The target was a bacterial toxin with the sequence: MIDLAKITGFDWDDGNARKNDKHDVSTAEAEQIFFNDPLLLLADGKHSQGESRFHALGKTDEGRTLHITFTLRKAGEKIRVISARDMHRKERKIYEQTT

The starting antibody Fv, with heavy (HC) and light (LC) chains each numbered sequentially, was: VH: EVQLVQSGAEVKKPGESLKISCKGSGYSLIYELDGWVRQMPGKGLEWMGIINTLVNERRYSPSFQGQVTISADKSISTAYLQWSSLKASDTAMYYCARRVIEEETFEPKEYWGQGTLVTVSS VL: QSVLTQPPSVSGAPGQRVTISCTGSSSNIGGKDRIHWYQQLPGTAPKLLIYGNSDRHSGVPDRFSGSKSGTSASLAITGLQSEDEADYYCQSQETRDSSAVFGGGTKLTVL

A model of the two together, with the target as the first chain:
């Protein structure tokens, strides 16, 4: 379960910040989708061994459509972005059909 | 295939409480939105509210806010609609609807229960 | 009260085309809301026909189509058949929180 009202910030370090540069997604862009509507949150059934993982489909302030894989830290208060990239075609279709 | 089965018909008196259920198959779902719809005899469909169990978020139609409680138990794939004190005007057919995304197909689908007839009379 | 207005009834002969309108406002149909269409055959649960304004749900024949323009949405049924006789509802759903509202419904009679 995700409680977005508990979120106080994001958990960045060199490891996950540099990973997002590979897809030309800034930390600012990755954060933006969590504050913009619509936001589609999905469970990750196959990668939930140990630390729970989730997916977010959303838009940046400029309208760029991103797919974010993330987990929660600090008792659900911090979002740790694992990867950030543009949505694939099928993901964009689901985002448009479900939101 | 996901199929929703609702609890059986109910005959109640005004002032009584009631909790009806909507149970689905235990698919591996990455998204699930459970909604409830009222249809009074001879009338149209009324959207009552929804619950998203991933974020524990509920939304109610203004007409039903404070009148009913929507809840879910994800461990048994069951959504609930509950009244603390029934009125004669609650006599209606109640449908559950579930929009899902299955991990394997990554495709949205919507399923409906068969309906639960609730009759409230003295 | 409903914020979505549908005609109470429409009719058509077999093989013809009918349309069912759903009129709202700039805050729902004219905005970012998603418009869905449902069919309810007598004595049965509603069935999703069209979602996201124009996408057909699985198993729905292509003679059913949906569209949205301005503050109105429309369901078109071509090749009308006797089994299409049913009640039809539009639904407007907010993208922000998934809250929704149904139109008042339209009874389709096949002559």
């Amino acid at each position: 379960m995700i409680d977005l009202a508990k979120i106080t910030g994001f958990d960045w370090d060199d490891g996950n910040a540099r990973k997002n540069d590979k897809h030309d997604v800034s930390t600012a862009e990755a954060e933006q989708i969590f504050f913009n509507d619509p936001l589609l949150l999905l469970a990750d059934g196959k990668h939930s061994q140990g630390e729970s993982r989730f997916h977010a489909l959303g838009k940046t302030d400029e309208g760029r459509t991103l797919h974010i894989t993330f987990t929660l830290r600090k008792a659900g208060e911090k979002i740790r972005v694992i990867s950030a990239r543009d949505m694939h075609r099928k993901e964009r279709k689901i985002y448009e059909q479900t939101t | 295939e996901v199929q929703l089965v609702q609890s059986g018909a109910e005959v109640k008196k005004p002032g009584e409480s009631l909790k009806i259920s909507c149970k689905g198959s235990g698919y591996s779902l990455i998204y699930e939105l459970d909604g409830w719809v009222r249809q009074m005899p001879g009338k149209g469909l009324e959207w009552m509210g929804i619950i998203n169990t991933l974020v524990n978020e509920r939304r109610y139609s203004p007409s039903f806010q404070g009148q009913v409680t929507i809840s879910a138990d994800k461990s048994i794939s069951t959504a609930y609609l509950q009244w603390s004190s029934l009125k004669a005007s609650d006599t209606a057919m109640y449908y559950c609807a579930r929009r899902v995304i299955e991990e394997e197909t990554f495709e949205p689908k919507e399923y409906w229960g068969q309906g639960t007839l609730v009759t409230v009379s003295s | 009260q409903s914020v979505l207005t549908q005609p109470p009834s429409v009719s058509g002969a077999p093989g013809q085309r009918v349309t069912i309108s759903c009129t709202g406002s700039s805050s729902n149909i004219g905005g970012k809301d998603r418009i869905h269409w449902y069919q309810q055959l007598p004595g049965t649960a509603p069935k999703l026909l069209i979602y996201g304004n124009s996408d057909r749900h699985s198993g729905v024949p292509d003679r059913f189509s949906g569209s949205k323009s301005g503050t109105s949405a429309s369901l078109a049924i071509t090749g009308l058949q006797s089994e299409d006789e049913a009640d039809y509802y539009c639904q407007s759903q907010e993208t922000r929180d998934s809250s929704a509202v149904f139109g008042g419904g339209t009874k389709l009679t096949v002559l």

All structures and outcomes described here were predicted rather than measured, and real binding may differ.

## Mutant 1

The binder with HC Y31H + HC L54I was predicted to be a far weaker hit than the starting sequence. HC Y31 had rested against target L40, L42 and T98, and HC L54 against target I2, L41, L42 and F54. The mutant could not be placed reliably, so no new contacts explained the loss.

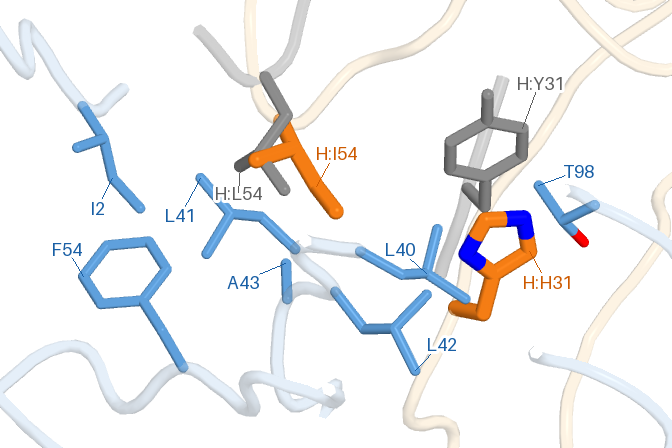
HC L54I + HC Y31H near target I2, L42 and T98, with old side chains gray, new ones orange and target residues blue. Throughout, dashed lines are the polar contacts of just the one model drawn; only those that persist from model to model count as bonds in the text.

## Mutant 2

With HC V55T + HC P108G + LC T95N, the target was expected to be held more tightly. All three new residues made only glancing contacts, but as HC position 108 eased off target I94, HC I101 packed against it. Glycine may have let the loop settle differently, although no replacement was isolated. This mutant became the parent sequence.

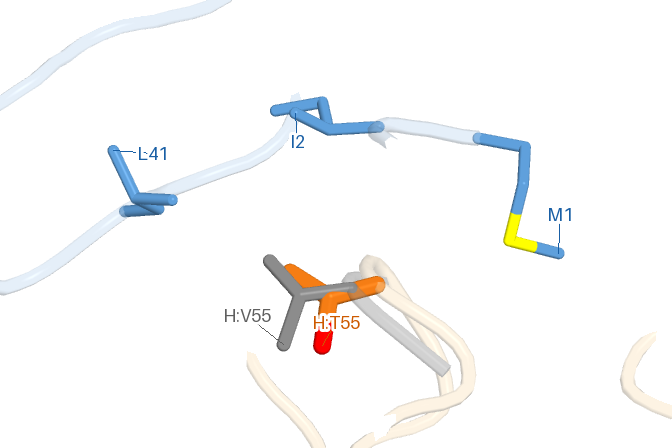
HC V55T beside target M1, I2 and L41.

## Mutant 3

The HC I30M + HC G108M + LC N95L variant performed on par with the parent sequence in the predictions. HC M30 kept the backbone hydrogen bond to target A43 but lost packing there, HC M108 only grazed the target, and LC L95 met target P38 and T99. The extra nonpolar bulk brought no net benefit and was not retained.

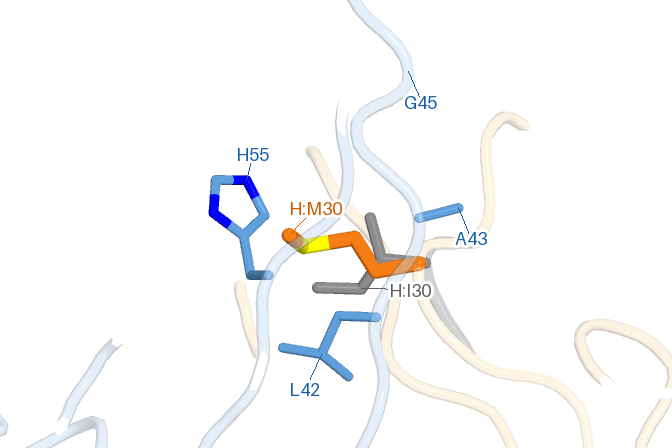
HC I30M beside target L42 and A43.

## Mutant 4

Following HC I30T + HC G108L, the antibody was predicted to bind more weakly than the parent sequence. HC T30 lost the packing on target L42, and HC L108 merely brushed target I94 and T98. Losses elsewhere, including the hydrogen bond from LC Y51 to target Q97, may have contributed.

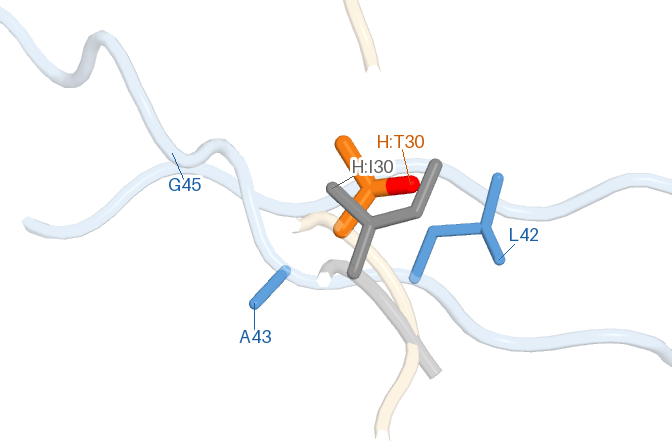
HC I30T beside target L42, A43 and G45.

## Mutant 5

The HC L29A + HC I30T + LC R34K replacements boosted predicted affinity. HC T30 added a hydrogen bond to the backbone of target A43, which an isoleucine side chain cannot make. LC K34 bonded to the backbone of target T99, which arginine had only skimmed, while HC position 29 still had no steady contact. The new polar bonds plausibly helped, and all three replacements entered the parent sequence.

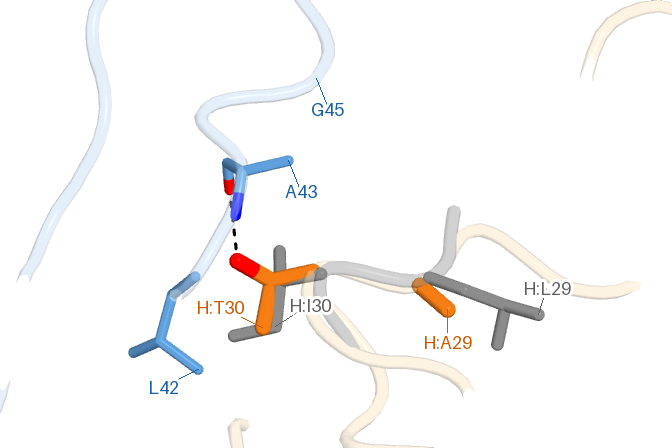
HC I30T + HC L29A with target L42 and A43.

## Mutant 6

The binder with HC I101Y + LC Y51Q was a far weaker predicted hit than the parent sequence. HC Y101 kept contact with target I94 and added packing and a hydrogen bond at target T98. LC Q51, however, gave up tyrosine's packing and hydrogen bond at target Q97. Either that loss or the larger ring at HC position 101 could have outweighed the gains.

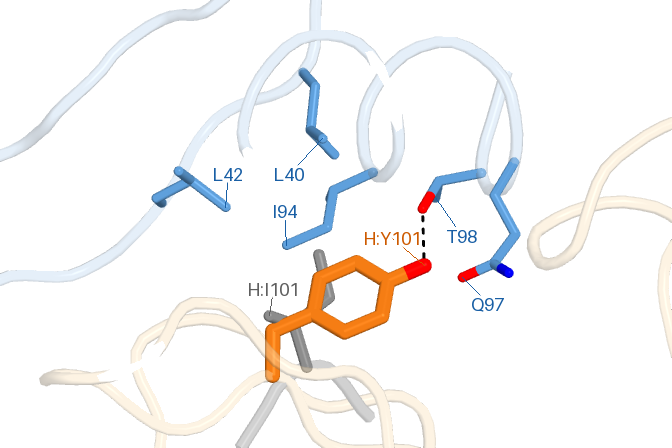
HC I101Y beside target I94, Q97 and T98.

## Mutant 7

With HC L54I + HC G108L, the modelled grip on the target tightened. HC I54 preserved the backbone hydrogen bond to target I2 while losing contact with target L42 and F54. HC L108 packed against helical target residues Q97 and T98, supplying a surface that glycine lacked. It had not packed this way in mutant 4, suggesting that its fit depended on its surroundings. This mutant became the parent sequence.

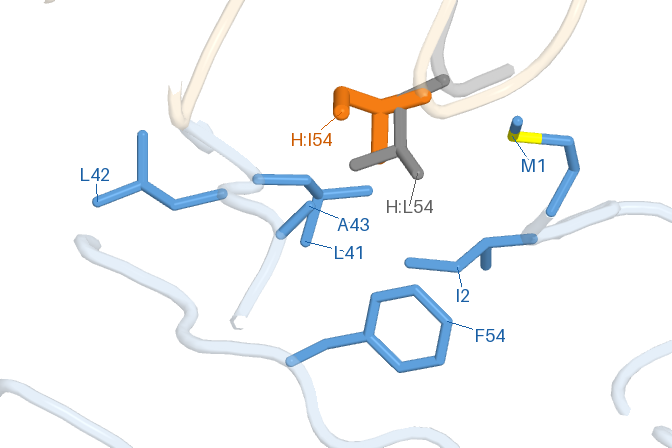
HC L54I among target I2, L41, L42 and F54.

## Mutant 8

The HC I54L + LC R96K variant was computed to perform about as well as the parent sequence, which was kept. HC L54 regained target L42 and F54, whereas LC K96 touched target D37 without arginine's salt bridge. The effects may have cancelled, or both may have been small.

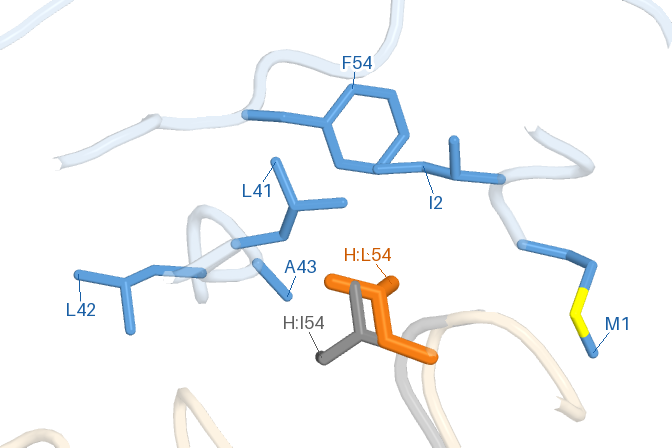
HC I54L beside target I2, L42 and F54.

## Mutant 9

Following HC T30I + HC I54L + HC T55V, predicted binding weakened. HC I30 lacked threonine's extra hydrogen bond to target A43, and HC F106 lost contact with target L42. Broader packing by HC L54 and a new contact between HC V55 and target L4 apparently did not compensate.

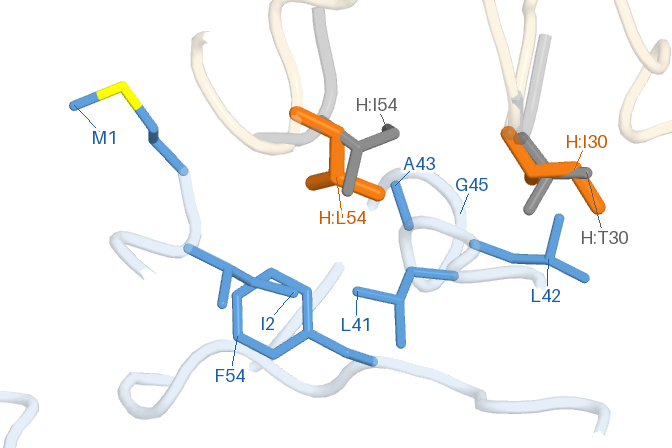
HC I54L + HC T30I near target I2, L42 and A43.

## Mutant 10

The HC I54V + LC R96L replacements left predicted affinity about unchanged. The smaller HC V54 kept the backbone bond to target I2 but packed only against target L41. LC L96 traded the salt bridge with target D37 for packing and a backbone bond at target T98. Gains and losses seemed to balance, and the parent sequence stood.

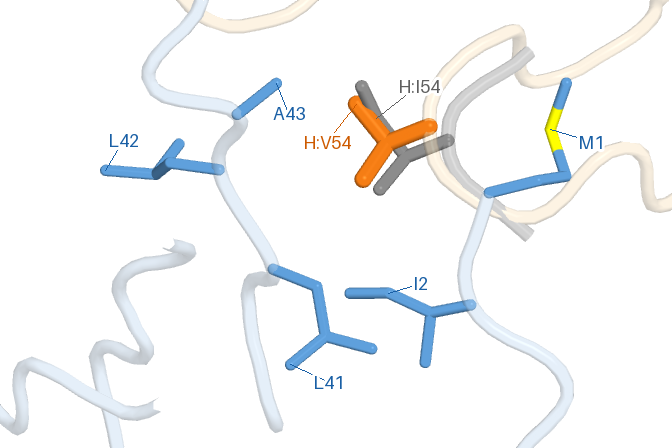
HC I54V beside target I2, L41 and A43.

## Mutant 11

The binder with HC Y31V + HC I54L was modelled as a far weaker hit than the parent sequence. HC V31 still touched target L40 and L42 but no longer reached target T98, and HC I101 and HC L108 also lost helix contacts. Since HC I54L had been tolerated in mutant 8, the likelier cause was removal of a ring that spanned strand and helix.

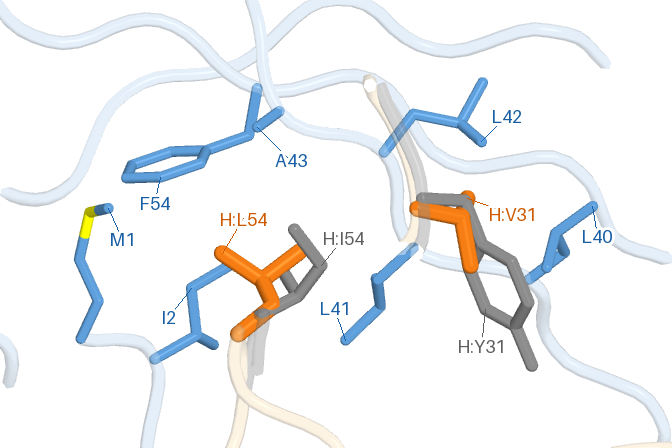
HC I54L + HC Y31V near target I2, L40 and L42.

## Mutant 12

With HC Y31V + HC T53I + HC I101Y, the target was expected to be held far more weakly. HC Y31 and HC I101 had both leaned on target T98, while HC T53 had scarcely reached target M1. Altering two partners of the helix may have been costly, but no dependable structure emerged to show it.

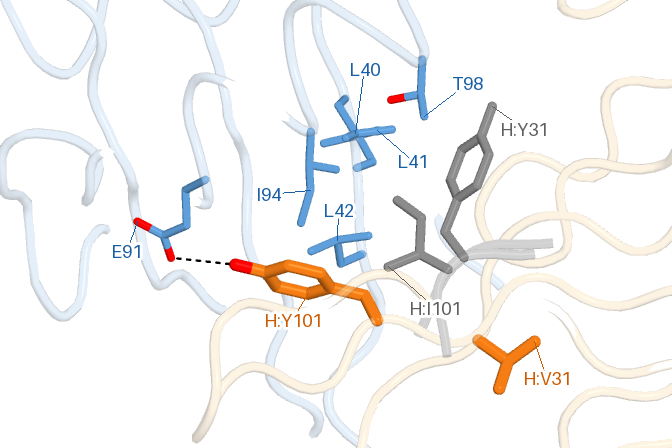
HC I101Y + HC Y31V near target L42, I94 and T98.

## Mutant 13

The HC I54E + HC T55M + HC F106E variant performed far worse than the parent sequence in the predictions. HC I54 had covered target I2, L41 and A43, with HC T55 at the margin, and HC F106 had lain against target L42, K90, E91 and I94. The new arrangement was uncertain, but charged glutamates probably suited these largely nonpolar contacts poorly.

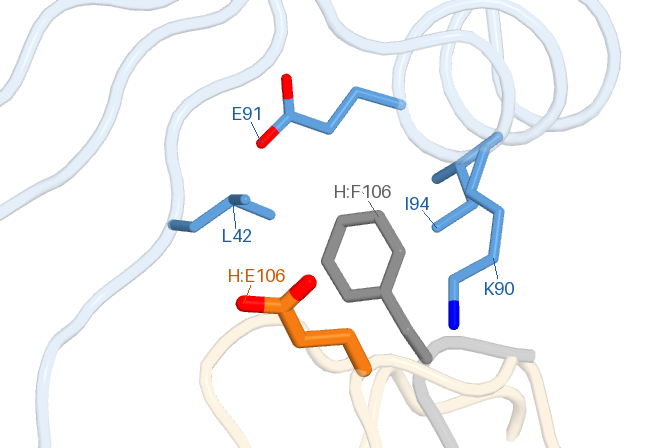
HC F106E among target L42, K90, E91 and I94.

## Mutant 14

Following HC T30I + HC I54L + HC E103L, the antibody was predicted to bind about as strongly as before. HC L103 packed against target G45 and removed a negative charge near target D44. The other two replacements also appeared in the weaker mutant 9, so relief of repulsion may have offset them, or keeping HC T55 may have mattered. The parent sequence was retained.

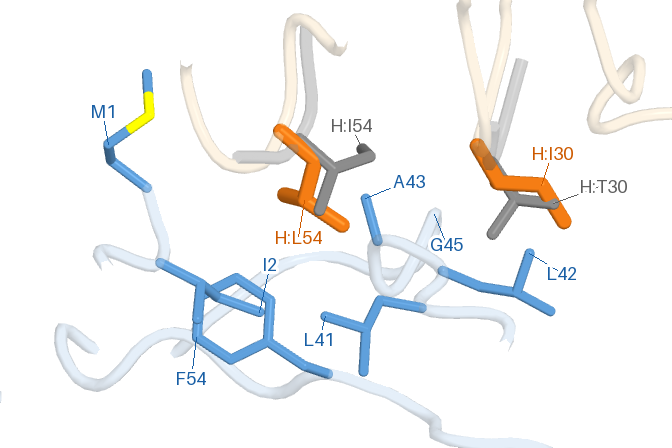
HC I54L + HC T30I with target L42, A43 and F54.

## Mutant 15

The HC I101V + HC E103Y + LC K34T replacements severely compromised predicted affinity. HC I101 had contacted target I94 and T98, HC E103 had sat near target D44, and LC K34 had bonded to the backbone of target E96 and T99. Valine and threonine may have been too short for those contacts, but the complex was too uncertain to assign a cause.

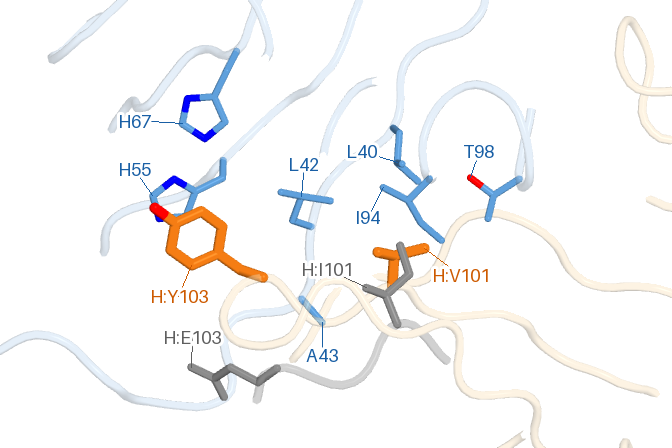
HC I101V + HC E103Y near target L42, I94 and T98.

## Mutant 16

The binder with HC Y31V + HC L33V + HC I54L was a far weaker computed hit than the parent sequence. HC V31 retained only target L42, and HC position 33 made no steady contact before or after. Packing on target Q97 and T98 thinned as in mutant 11, again pointing to the missing tyrosine.

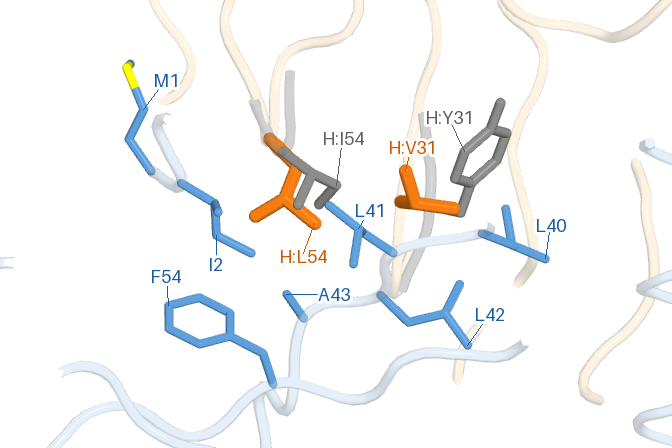
HC I54L + HC Y31V with target L40, L42 and F54.

## Mutant 17

With HC T30M + HC I54T + HC T105E, the predicted hold on the target was far weaker. Target A43 lost both its extra hydrogen bond from HC position 30 and its packing with HC position 54. HC E105 kept the backbone hydrogen bond to target K90. Helix contacts also receded, but no single replacement could be blamed.

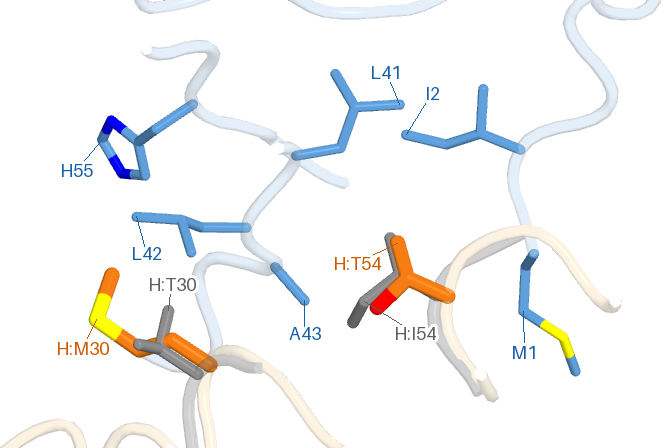
HC I54T + HC T30M near target I2, L41 and A43.

## Mutant 18

The HC Y31T + HC I101V + LC Y51F variant was predicted to perform worse than the parent sequence. HC T31 gained a hydrogen bond to the backbone of target L41, but neither it nor HC V101 reached target T98. LC F51 still packed against target Q97 but lacked the hydroxyl to bond with it. A looser hold on the helix was a plausible cause.

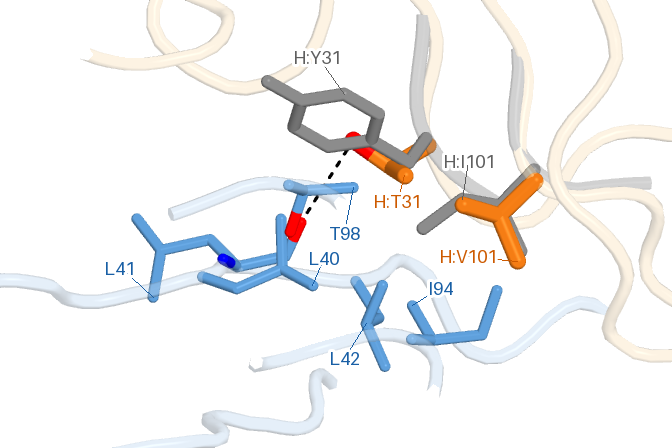
HC Y31T + HC I101V near target L41, I94 and T98.

## The resulting design

Mutant 7 was the best overall, with a confidently modelled interface and far better predicted binding than the start. It carried HC L29A + HC I30T + HC L54I + HC V55T + HC P108L + LC R34K + LC T95N, giving the sequence: VH: EVQLVQSGAEVKKPGESLKISCKGSGYSATYELDGWVRQMPGKGLEWMGIINTITNERRYSPSFQGQVTISADKSISTAYLQWSSLKASDTAMYYCARRVIEEETFELKEYWGQGTLVTVSS VL: QSVLTQPPSVSGAPGQRVTISCTGSSSNIGGKDKIHWYQQLPGTAPKLLIYGNSDRHSGVPDRFSGSKSGTSASLAITGLQSEDEADYYCQSQENRDSSAVFGGGTKLTVL

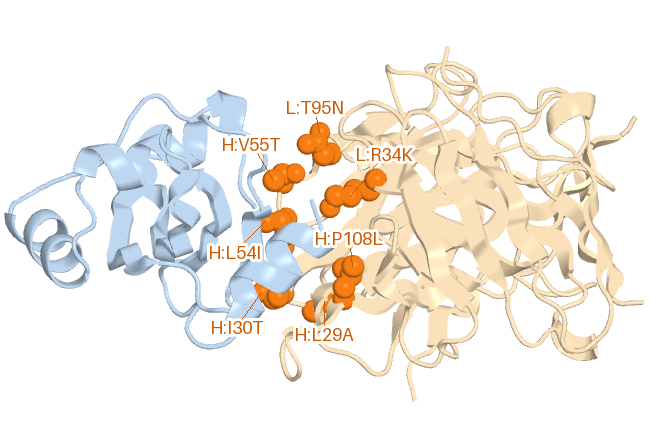
The final complex, with the target pale blue, the binder pale orange and side chains that differ from the start as orange spheres.

The predictions favored a binder that gripped both the target's L40 to A43 strand and its K90 to T98 helical region. Aromatic HC Y31 and HC F106 bridged the two. On the strand side, the favored design had a small hydrogen-bonding residue, HC T30, and an aliphatic one at HC position 54, where isoleucine, leucine and valine all appeared workable. Along the helix and its end, it used nonpolar HC I101 and HC L108, with hydrogen bonds from LC Y51, LC K34 and the HC T105 backbone. The salt bridge from LC R96 appeared replaceable.

The predictions disfavored every combination that replaced HC Y31, HC I101 or LC Y51, as well as those that put polar or charged side chains at HC positions 54 or 106. Because replacements always came in groups, these preferences were inferences, and the same side chain could fare differently with different neighbours.